A phenylalanine on a strand near the target's N-terminus sits amid this binding site, beside helices that mix oily side chains with charged ones. The target is a type II bacterial toxin-antitoxin system ParE-like toxin domain-containing protein.

Its sequence is: MNINFSPRFKRAYKKLPPRIQDDFDKQMKVFMRNPNHPSLKTHKLKGRLQECFVFRLQNGYRVLFDFIASDSVDLLDAGSHDIYKKR

The starting design, a 65-residue minibinder, is: SEEIRRYWRERLARMSEAELARFIREAMRIYFAGSEEGGKGLSEEELADLKAIINMAFAFYAASP

Predicted complex (target, then binder):
């Protein structure tokens, strides 16, 4: 699987608490094996984000992403509940 | 550069889970700093290579027990 980091994701990742950055790196181990692994709580969004998905991190953080192809994903944003308000 | 990517693929394949985790954290730090600082440290080719290396590291990390 090929992972792309959007400019917005890069800025958001740098603002995450260090513990959440560590969690992201660990959760990528699971995500790369299976984006739909139950521990990720992956789900498709509705409304204006209806083509996007989210997977969960610790402490109410989450990662917004989109499948570009069967073997590629675009990481679009990361943060708390507020990521939904900006899109 | 395919030469640099082949070199790191071979190195990453030999790393333990702990070594991969440490490598990924450092590589991500460098990549994100380099892509925002506007030519400070890394060229476009170097950033593209580092992105590819990070992707390989995640793939090996996912494959580790």
């Amino acid at each position: 699987m090929n992972i792309n980091f959007s400019p917005r994701f890069k800025r958001a990742y740098k603002k995450l608490p260090p513990r959440i950055q560590d969690d992201f790196d660990k959760q990528m181990k699971v995500f790369m094996r299976n984006p739909n692994h139950p521990s990720l709580k992956t789900h498709k969004l509705k409304g204006r984000l209806q083509e996007c998905f989210v997977f969960r991190l610790q402490n109410g953080y989450r990662v917004l992403f989109d499948f570009i192809a069967s073997d590629s994903v675009d990481l679009l944003d990361a943060g708390s509940h507020d990521i939904y308000k900006k899109r | 550069s395919e030469e640099i990517r082949r070199y790191w693929r071979e190195r990453l394949a030999r790393m333990s889970e702990a070594e991969l985790a440490r490598f990924i954290r450092e590589a991500m730090r460098i990549y994100f700093a380099g892509s925002e600082e506007g030519g400070k440290g890394l060229s476009e080719e170097e950033l593209a290579d580092l992105k590819a290396i990070i992707n390989m590291a995640f793939a090996f990390y996912a494959a580790s027990p």

All structures and binding effects described here are computed predictions, and none is a measurement.

That phenylalanine, target F5, is initially surrounded by M28, Y31 and F32 from the binder's second helix and I54 from its third. Nearby, binder F58 lies against target M28 and M32, while binder E17, R25 and E36 form salt bridges with target K29, D22 and K14, respectively. Each round makes changes to the incumbent, the best design so far, and is judged against it.

If R25→M is made, is the result predicted to be a stronger or weaker binder? Weaker. The binder's arginine, on the second helix, pairs with target D22, whereas methionine only grazes target D22 and D25. A neutral side chain probably cannot replace a positive charge facing this acidic patch. The starting design stays.

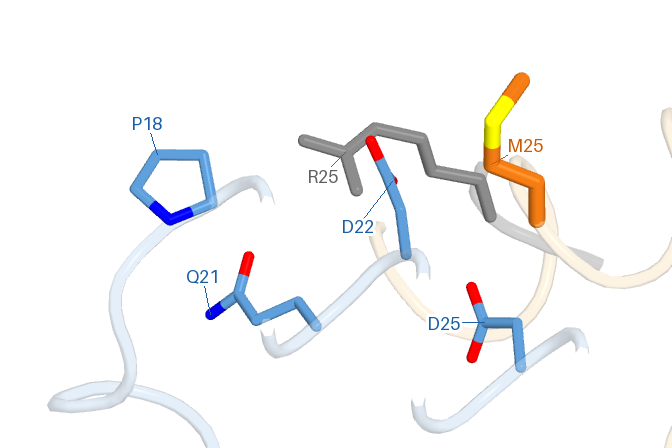
Binder R25→M is shown with the old side chain in gray, the new one in orange, and target residues, including D22 and D25, in blue. Only one of the repeated predictions is pictured each time, with dashes for its possible hydrogen bonds; the text counts only contacts that most of the models share.

Does S16→N + E17→S + I24→L make the modelled binder stickier? No, about equally sticky. Binder loop position 16 has no steady contact either way. On the second helix, S17 gives up the salt bridge to target K29, and L24 loses isoleucine's contact with target D25. Elsewhere, binder M28 leaves target F5, but binder S35 gains a hydrogen bond to target K10, perhaps offsetting the losses. The changes are not kept.

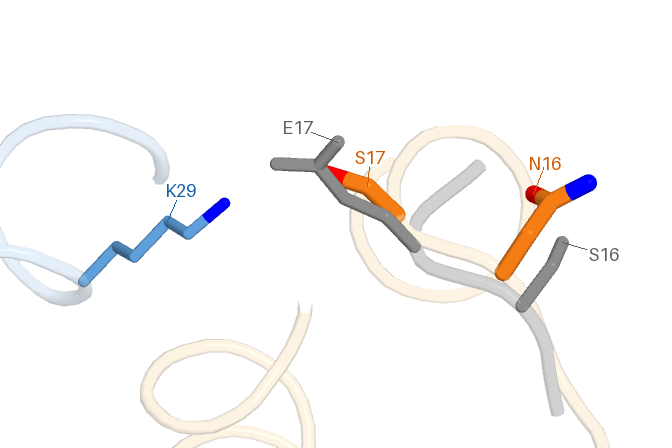
Binder E17→S and S16→N appear with target K29.

Compared with the incumbent, does E17→D + R25→P + A62→I improve predicted binding? No, it declines sharply, and the variant cannot be placed reliably on the target. The original residues supply salt bridges to target K29 and D22 and a close approach to target M32. Proline may disrupt the second helix and isoleucine may crowd the third against the target, but their effects cannot be separated.

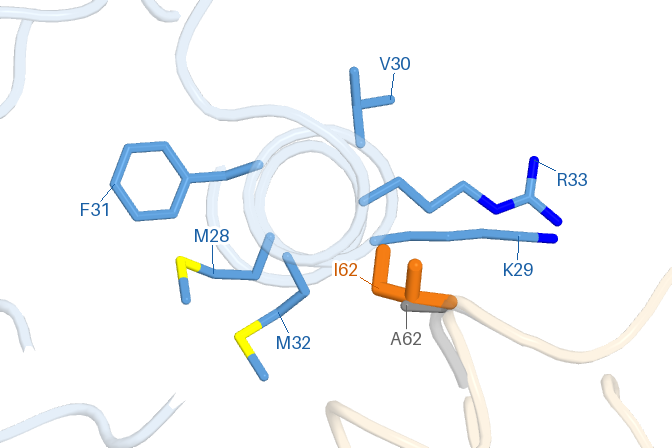
Binder A62→I is laid onto the earlier design's pose, near target M32 and R33.

Does Y31→E + N55→M + Y61→W raise computed binding? It doesn't; it lowers it greatly, leaving no dependable bound structure. In the incumbent, Y31 rests against target F5 and K10, N55 hydrogen-bonds to the backbone of target I3, and Y61 lies along target K29. Putting a charge beside phenylalanine, removing the hydrogen-bonding amide and enlarging a ring could each contribute.

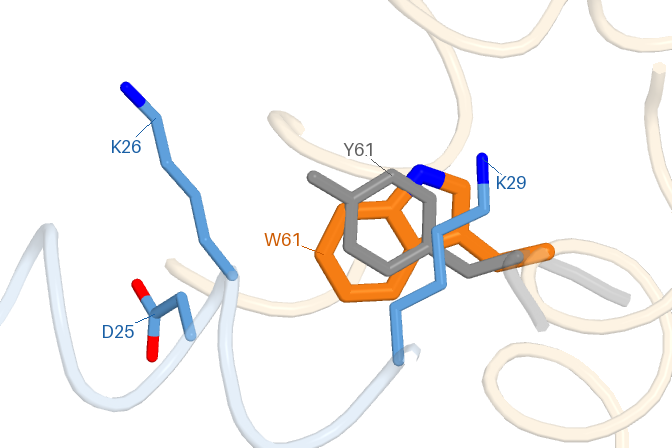
Binder Y61→W appears with target D25, K26 and K29.

E17→D + F58→D: keep or toss? Toss; predicted binding worsens severely, and the binder's placement becomes uncertain. Binder F58, on the third helix, covers target M28 and M32, and aspartate would be costly to bury against those methionines. That is a plausible cause, although shortening the side chain that reaches target K29 from binder position 17 may also matter.

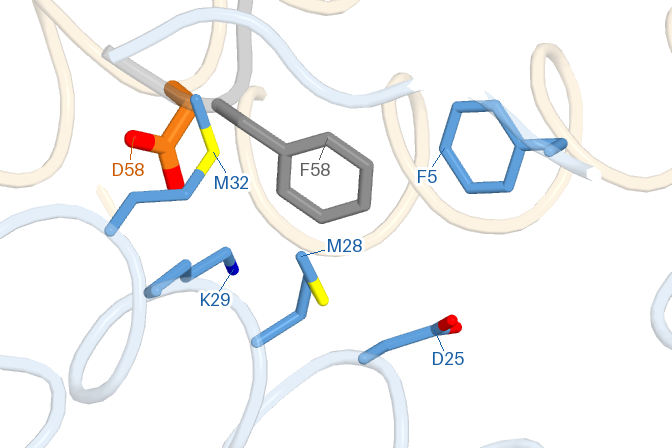
Binder F58→D appears with target F5, D25, M28, K29 and M32.

Would E17→S + A59→N help or hurt the modelled interaction? Help. Binder S17 replaces the salt bridge to target K29 with a hydrogen bond. On the third helix, where alanine merely brushes target M32, N59 settles against it and hydrogen-bonds to the backbone of target M1. Binder F58 also gains target I3, while binder A62 loses target M32. The added backbone bond may explain the gain, though neither change is tested alone. Both enter the new incumbent.

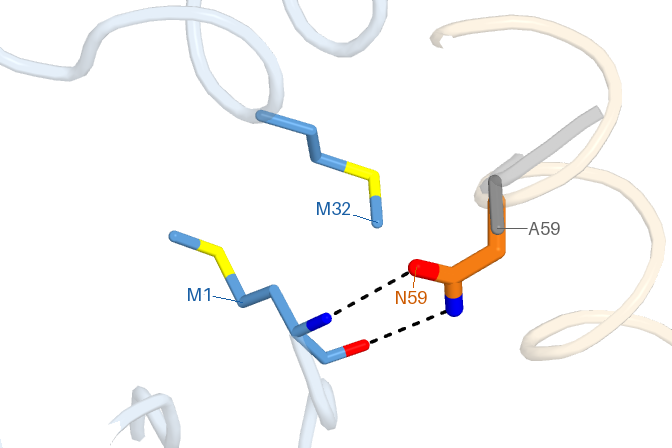
Binder A59→N appears with target M1 and M32.

With E36→M + Y61→L, should we expect a stronger or weaker binder? Weaker, by prediction. Binder loop residue E36 loses its salt bridge to target K14, and methionine leans on target K10 and R11 instead. Binder L61 still meets target K29, but the hydrogen bond from binder S17 disappears, as do the contacts of binder F32 with target K14 and binder F58 with target I3. The lost charge pair is a likely contributor, and the incumbent stands.

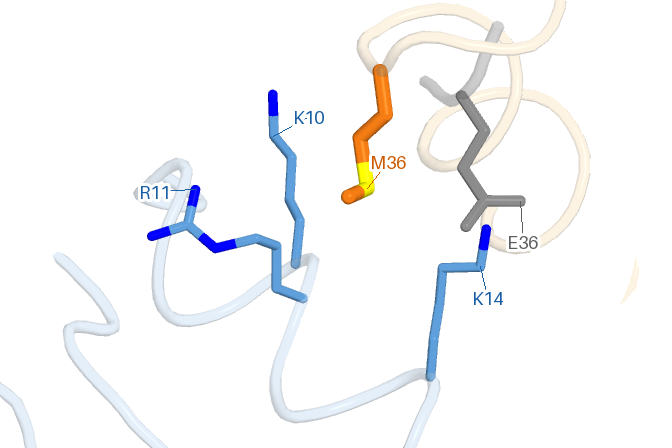
Binder E36→M appears with target K10, R11 and K14.

Does F58→L make the binder stickier in the model? Yes, stickier. Leucine retains target I3 and M32 while giving up the ring's contacts with target D25 and M28. Binder R25 now bridges to target D25 as well as D22, and binder S35 takes over from Y31 in hydrogen-bonding to target K10. Some contact is lost at binder F32 and N59, yet a smaller, still oily residue seems to let the helices seat better. L58 is carried forward.

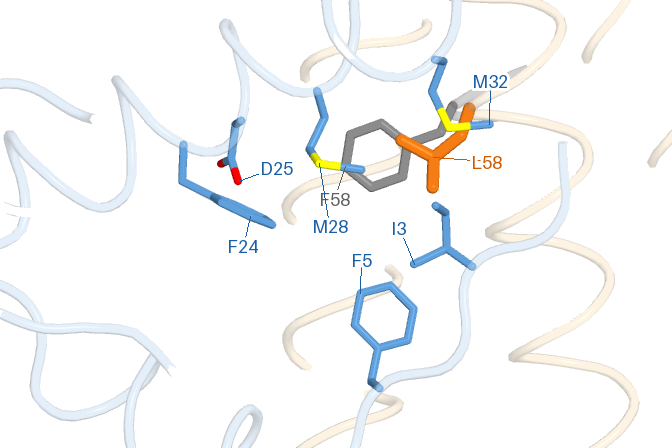
Binder F58→L appears with target I3, D25, M28 and M32.

Has predicted binding improved over the incumbent in the R25→M + Y31→R + S64→R version? No, it has fallen steeply, and no trustworthy arrangement of the complex emerges. The changes remove the charge paired with target D22 and D25, the ring against target F5 and K10, and the loop hydroxyl bonded to target K29. Both new arginines would also sit near target lysines, where repulsion is plausible.

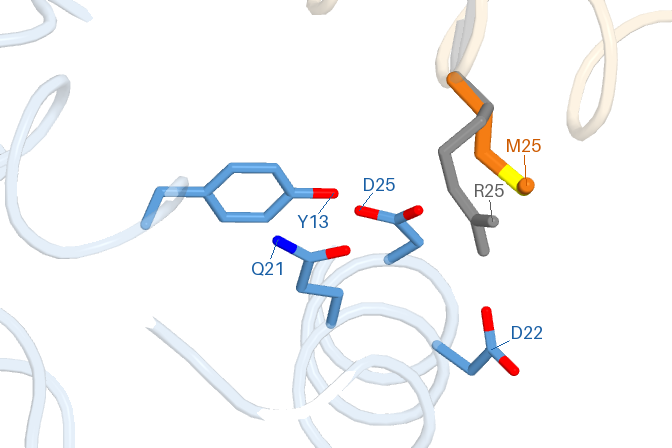
Binder R25→M is laid onto the earlier design's pose, near target D22 and D25.

Does F32→W raise predicted binding? It doesn't; it lowers it. From the second helix, tryptophan touches target F5, F9, K10 and Y13, just as phenylalanine does. The difference lies with its neighbours: binder M28 loses target Y13 and F24, and binder R25 fits less closely against target D22. The larger ring apparently props the helix away from the surface, and F32 remains.

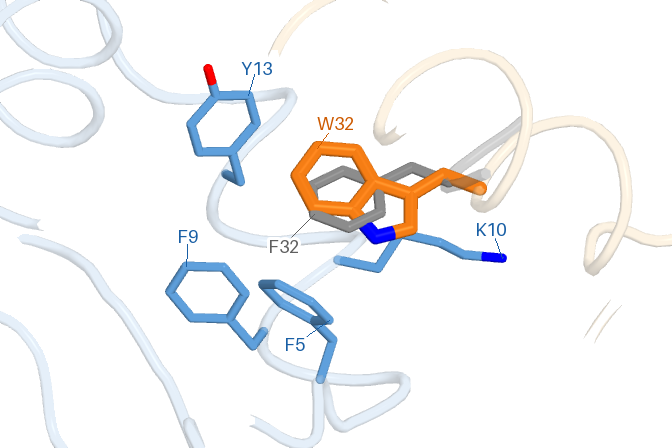
Binder F32→W appears with target F5, F9, K10 and Y13.

R25→Y + A62→W: keep or toss, binding-wise? Toss; computed binding is far worse, with no reliable docking. Tyrosine cannot reproduce arginine's salt bridges to target D22 and D25. Binder A62 sits against target M32, its backbone bonded to target R33, so there may be little room for tryptophan. Either change, or both, could be responsible.

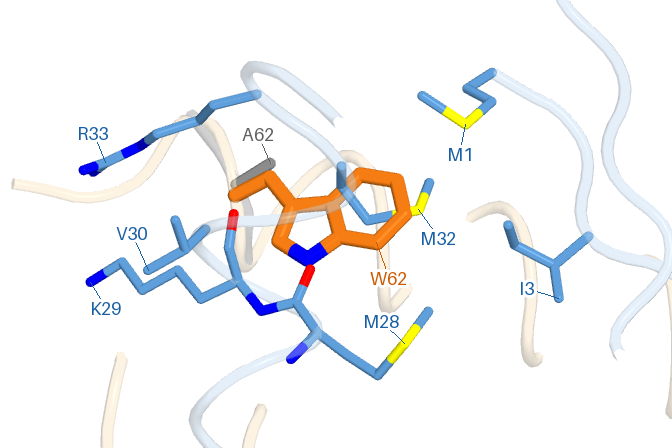
Binder A62→W is laid onto the earlier design's pose, near target M32 and R33.

Would P65→W help or hurt the predicted interaction? Hurt. The binder's terminal proline makes a backbone hydrogen bond to target K29, which tryptophan only skims. Binder S64 now holds that lysine through its backbone instead of its side chain. The bulky ring seems to rearrange the tail without finding a useful surface, and proline stays.

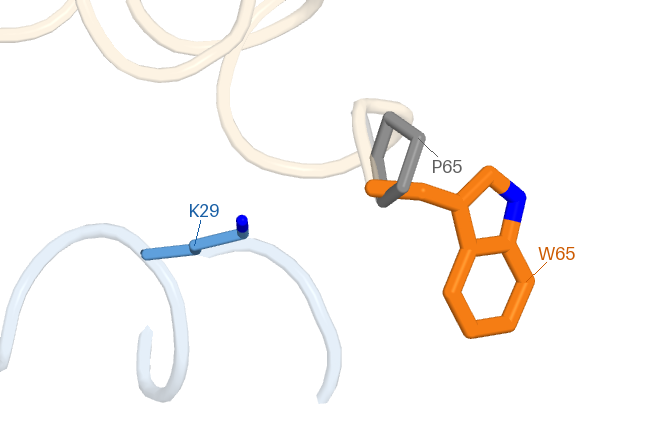
Binder P65→W appears with target K29.

If R25→K + M28→W + K51→R is made, is the modelled binder stronger or weaker? Much weaker. Binder K25 preserves the salt bridges to target D22 and D25, and R51 preserves the hydrogen bond to target N4, though each fits less snugly. Binder W28 keeps target F5 and F24 but loses Y13, while binder Y31 leaves target F5 and binder F32 leaves target F9. Crowding of the aromatic cluster by tryptophan is a reasonable suspicion, although this round does not isolate it.

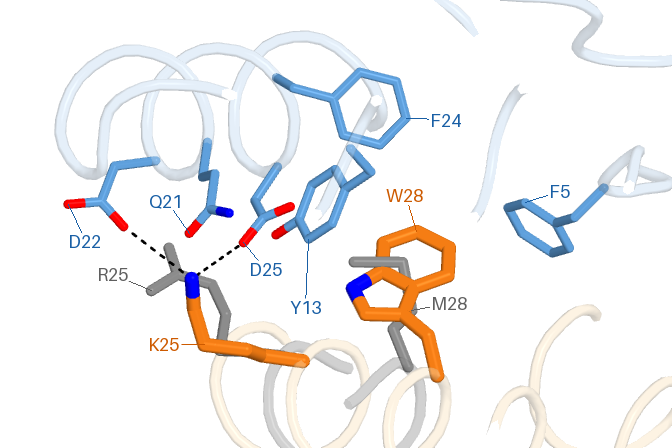
Binder M28→W and R25→K appear with target F5, Y13, D22, F24 and D25.

Does Y31→M + S35→W make the binder stickier? No, it is predicted to be far less sticky. Binder M31 retains target F5 but loses K10, and W35 has no steady contact where serine hydrogen-bonds to that same lysine. Binder E36 gains contact with target K14, while binder R25 loosens against target D22. Both changes release target K10 from the second helix, which may account for the drop.

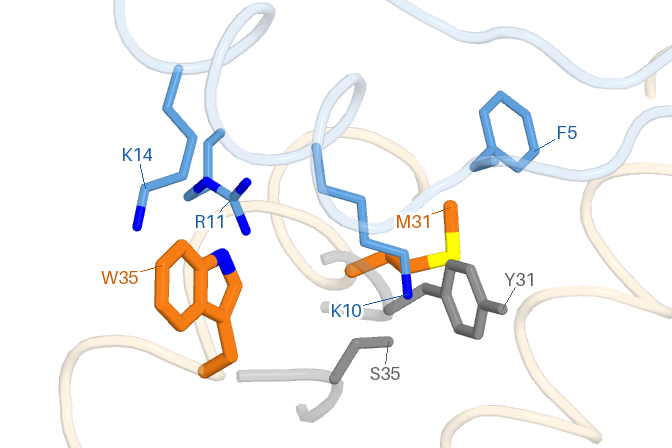
Binder Y31→M and S35→W appear with target F5, K10, R11 and K14.

Against the incumbent, does the I4→V + S35→T + K51→H version show improved binding? Yes, predicted binding improves. Binder position 4, on the first helix, has no steady target contact before or after, and T35 maintains serine's hold on target K10. On the third helix, H51 trades lysine's contacts with target N4 for a hydrogen bond to the backbone of target I3 and a place against F5.

Binder M28 loses target F5 and binder Y31 loses target K10 along the way. Histidine's compact polar ring plausibly suits the strand, but the gain belongs to the changes as a set, and all are carried forward.

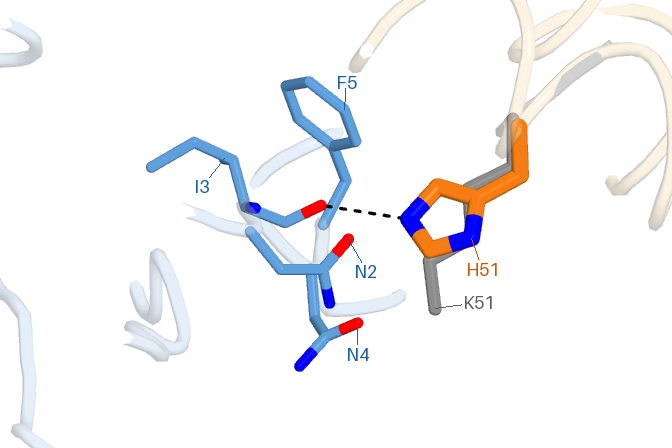
Binder K51→H appears with target N2, I3, N4 and F5.

Does A48→E + Y61→F raise computed binding? It doesn't; binding is flat. On the binder's third helix, position 48 makes no lasting contact as either residue, and F61 lies along target K29 as tyrosine does. The hydroxyl therefore looks dispensable. The incumbent is unchanged.

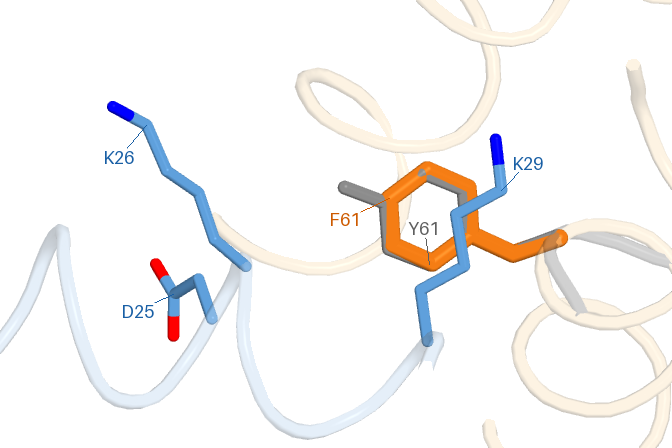
Binder Y61→F appears with target D25, K26 and K29.

I24→L + R29→L: keep or toss? Either; predicted binding is about the same. Neither original residue on the binder's second helix engages the target steadily, and afterwards L29 only brushes target Y13. Binder M28 swaps target Y13 for F5, binder L58 reaches target M28, and binder S64 adds a backbone bond to target K29. The contacts do not explain why these additions bring no benefit. The incumbent stays.

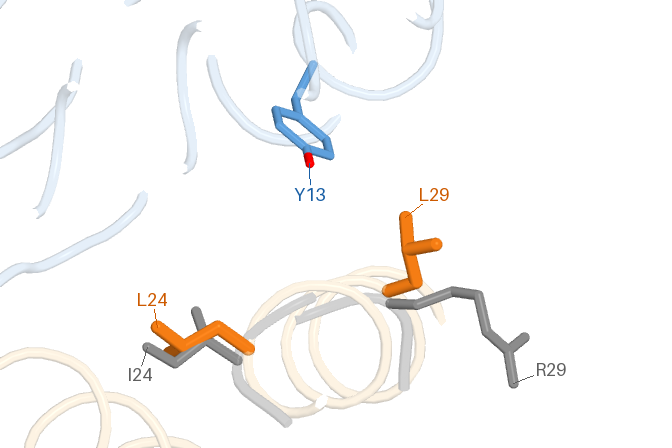
Binder R29→L and I24→L appear with target Y13.

The best design overall carries I4→V + E17→S + S35→T + K51→H + F58→L + A59→N. It is predicted to bind far better than the start, with a confidently modelled interface.

Its sequence is: SEEVRRYWRERLARMSSAELARFIREAMRIYFAGTEEGGKGLSEEELADLHAIINMALNFYAASP

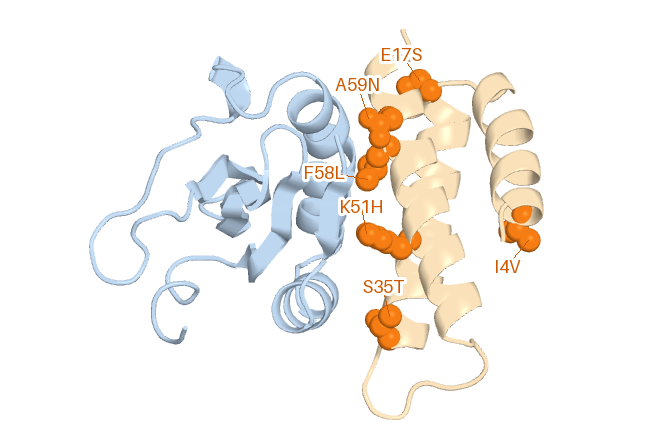
The whole final complex shows the target in pale blue and the binder in pale orange, with side chains that differ from the start as orange spheres.

The predictions favor a hydrophobic centre of moderate bulk: binder M28 and F32 against the target's aromatic residues, I54 on target F5, L58 on target I3 and M32, and a small A62 beside target M32. Along the target's N-terminal stretch, they favor polar side chains that bond to backbone, as binder H51, N55 and N59 do.

Around that centre, the favored binder offers positive R25 to target D22 and D25, negative E36 to target K14, and a small hydroxyl residue at position 35 to target K10. Target K29 is met by the binder's S17, its S64 and P65 tail, and tyrosine or phenylalanine at position 61.

The clearest things to avoid, each tested alone, are neutral methionine at binder position 25 and tryptophan at 32 or 65. Combined changes also argue, less directly, against tryptophan at 28, 35 or 61, bulk at 62, proline within the second helix, an acid at 58, and replacing Y31 or E36.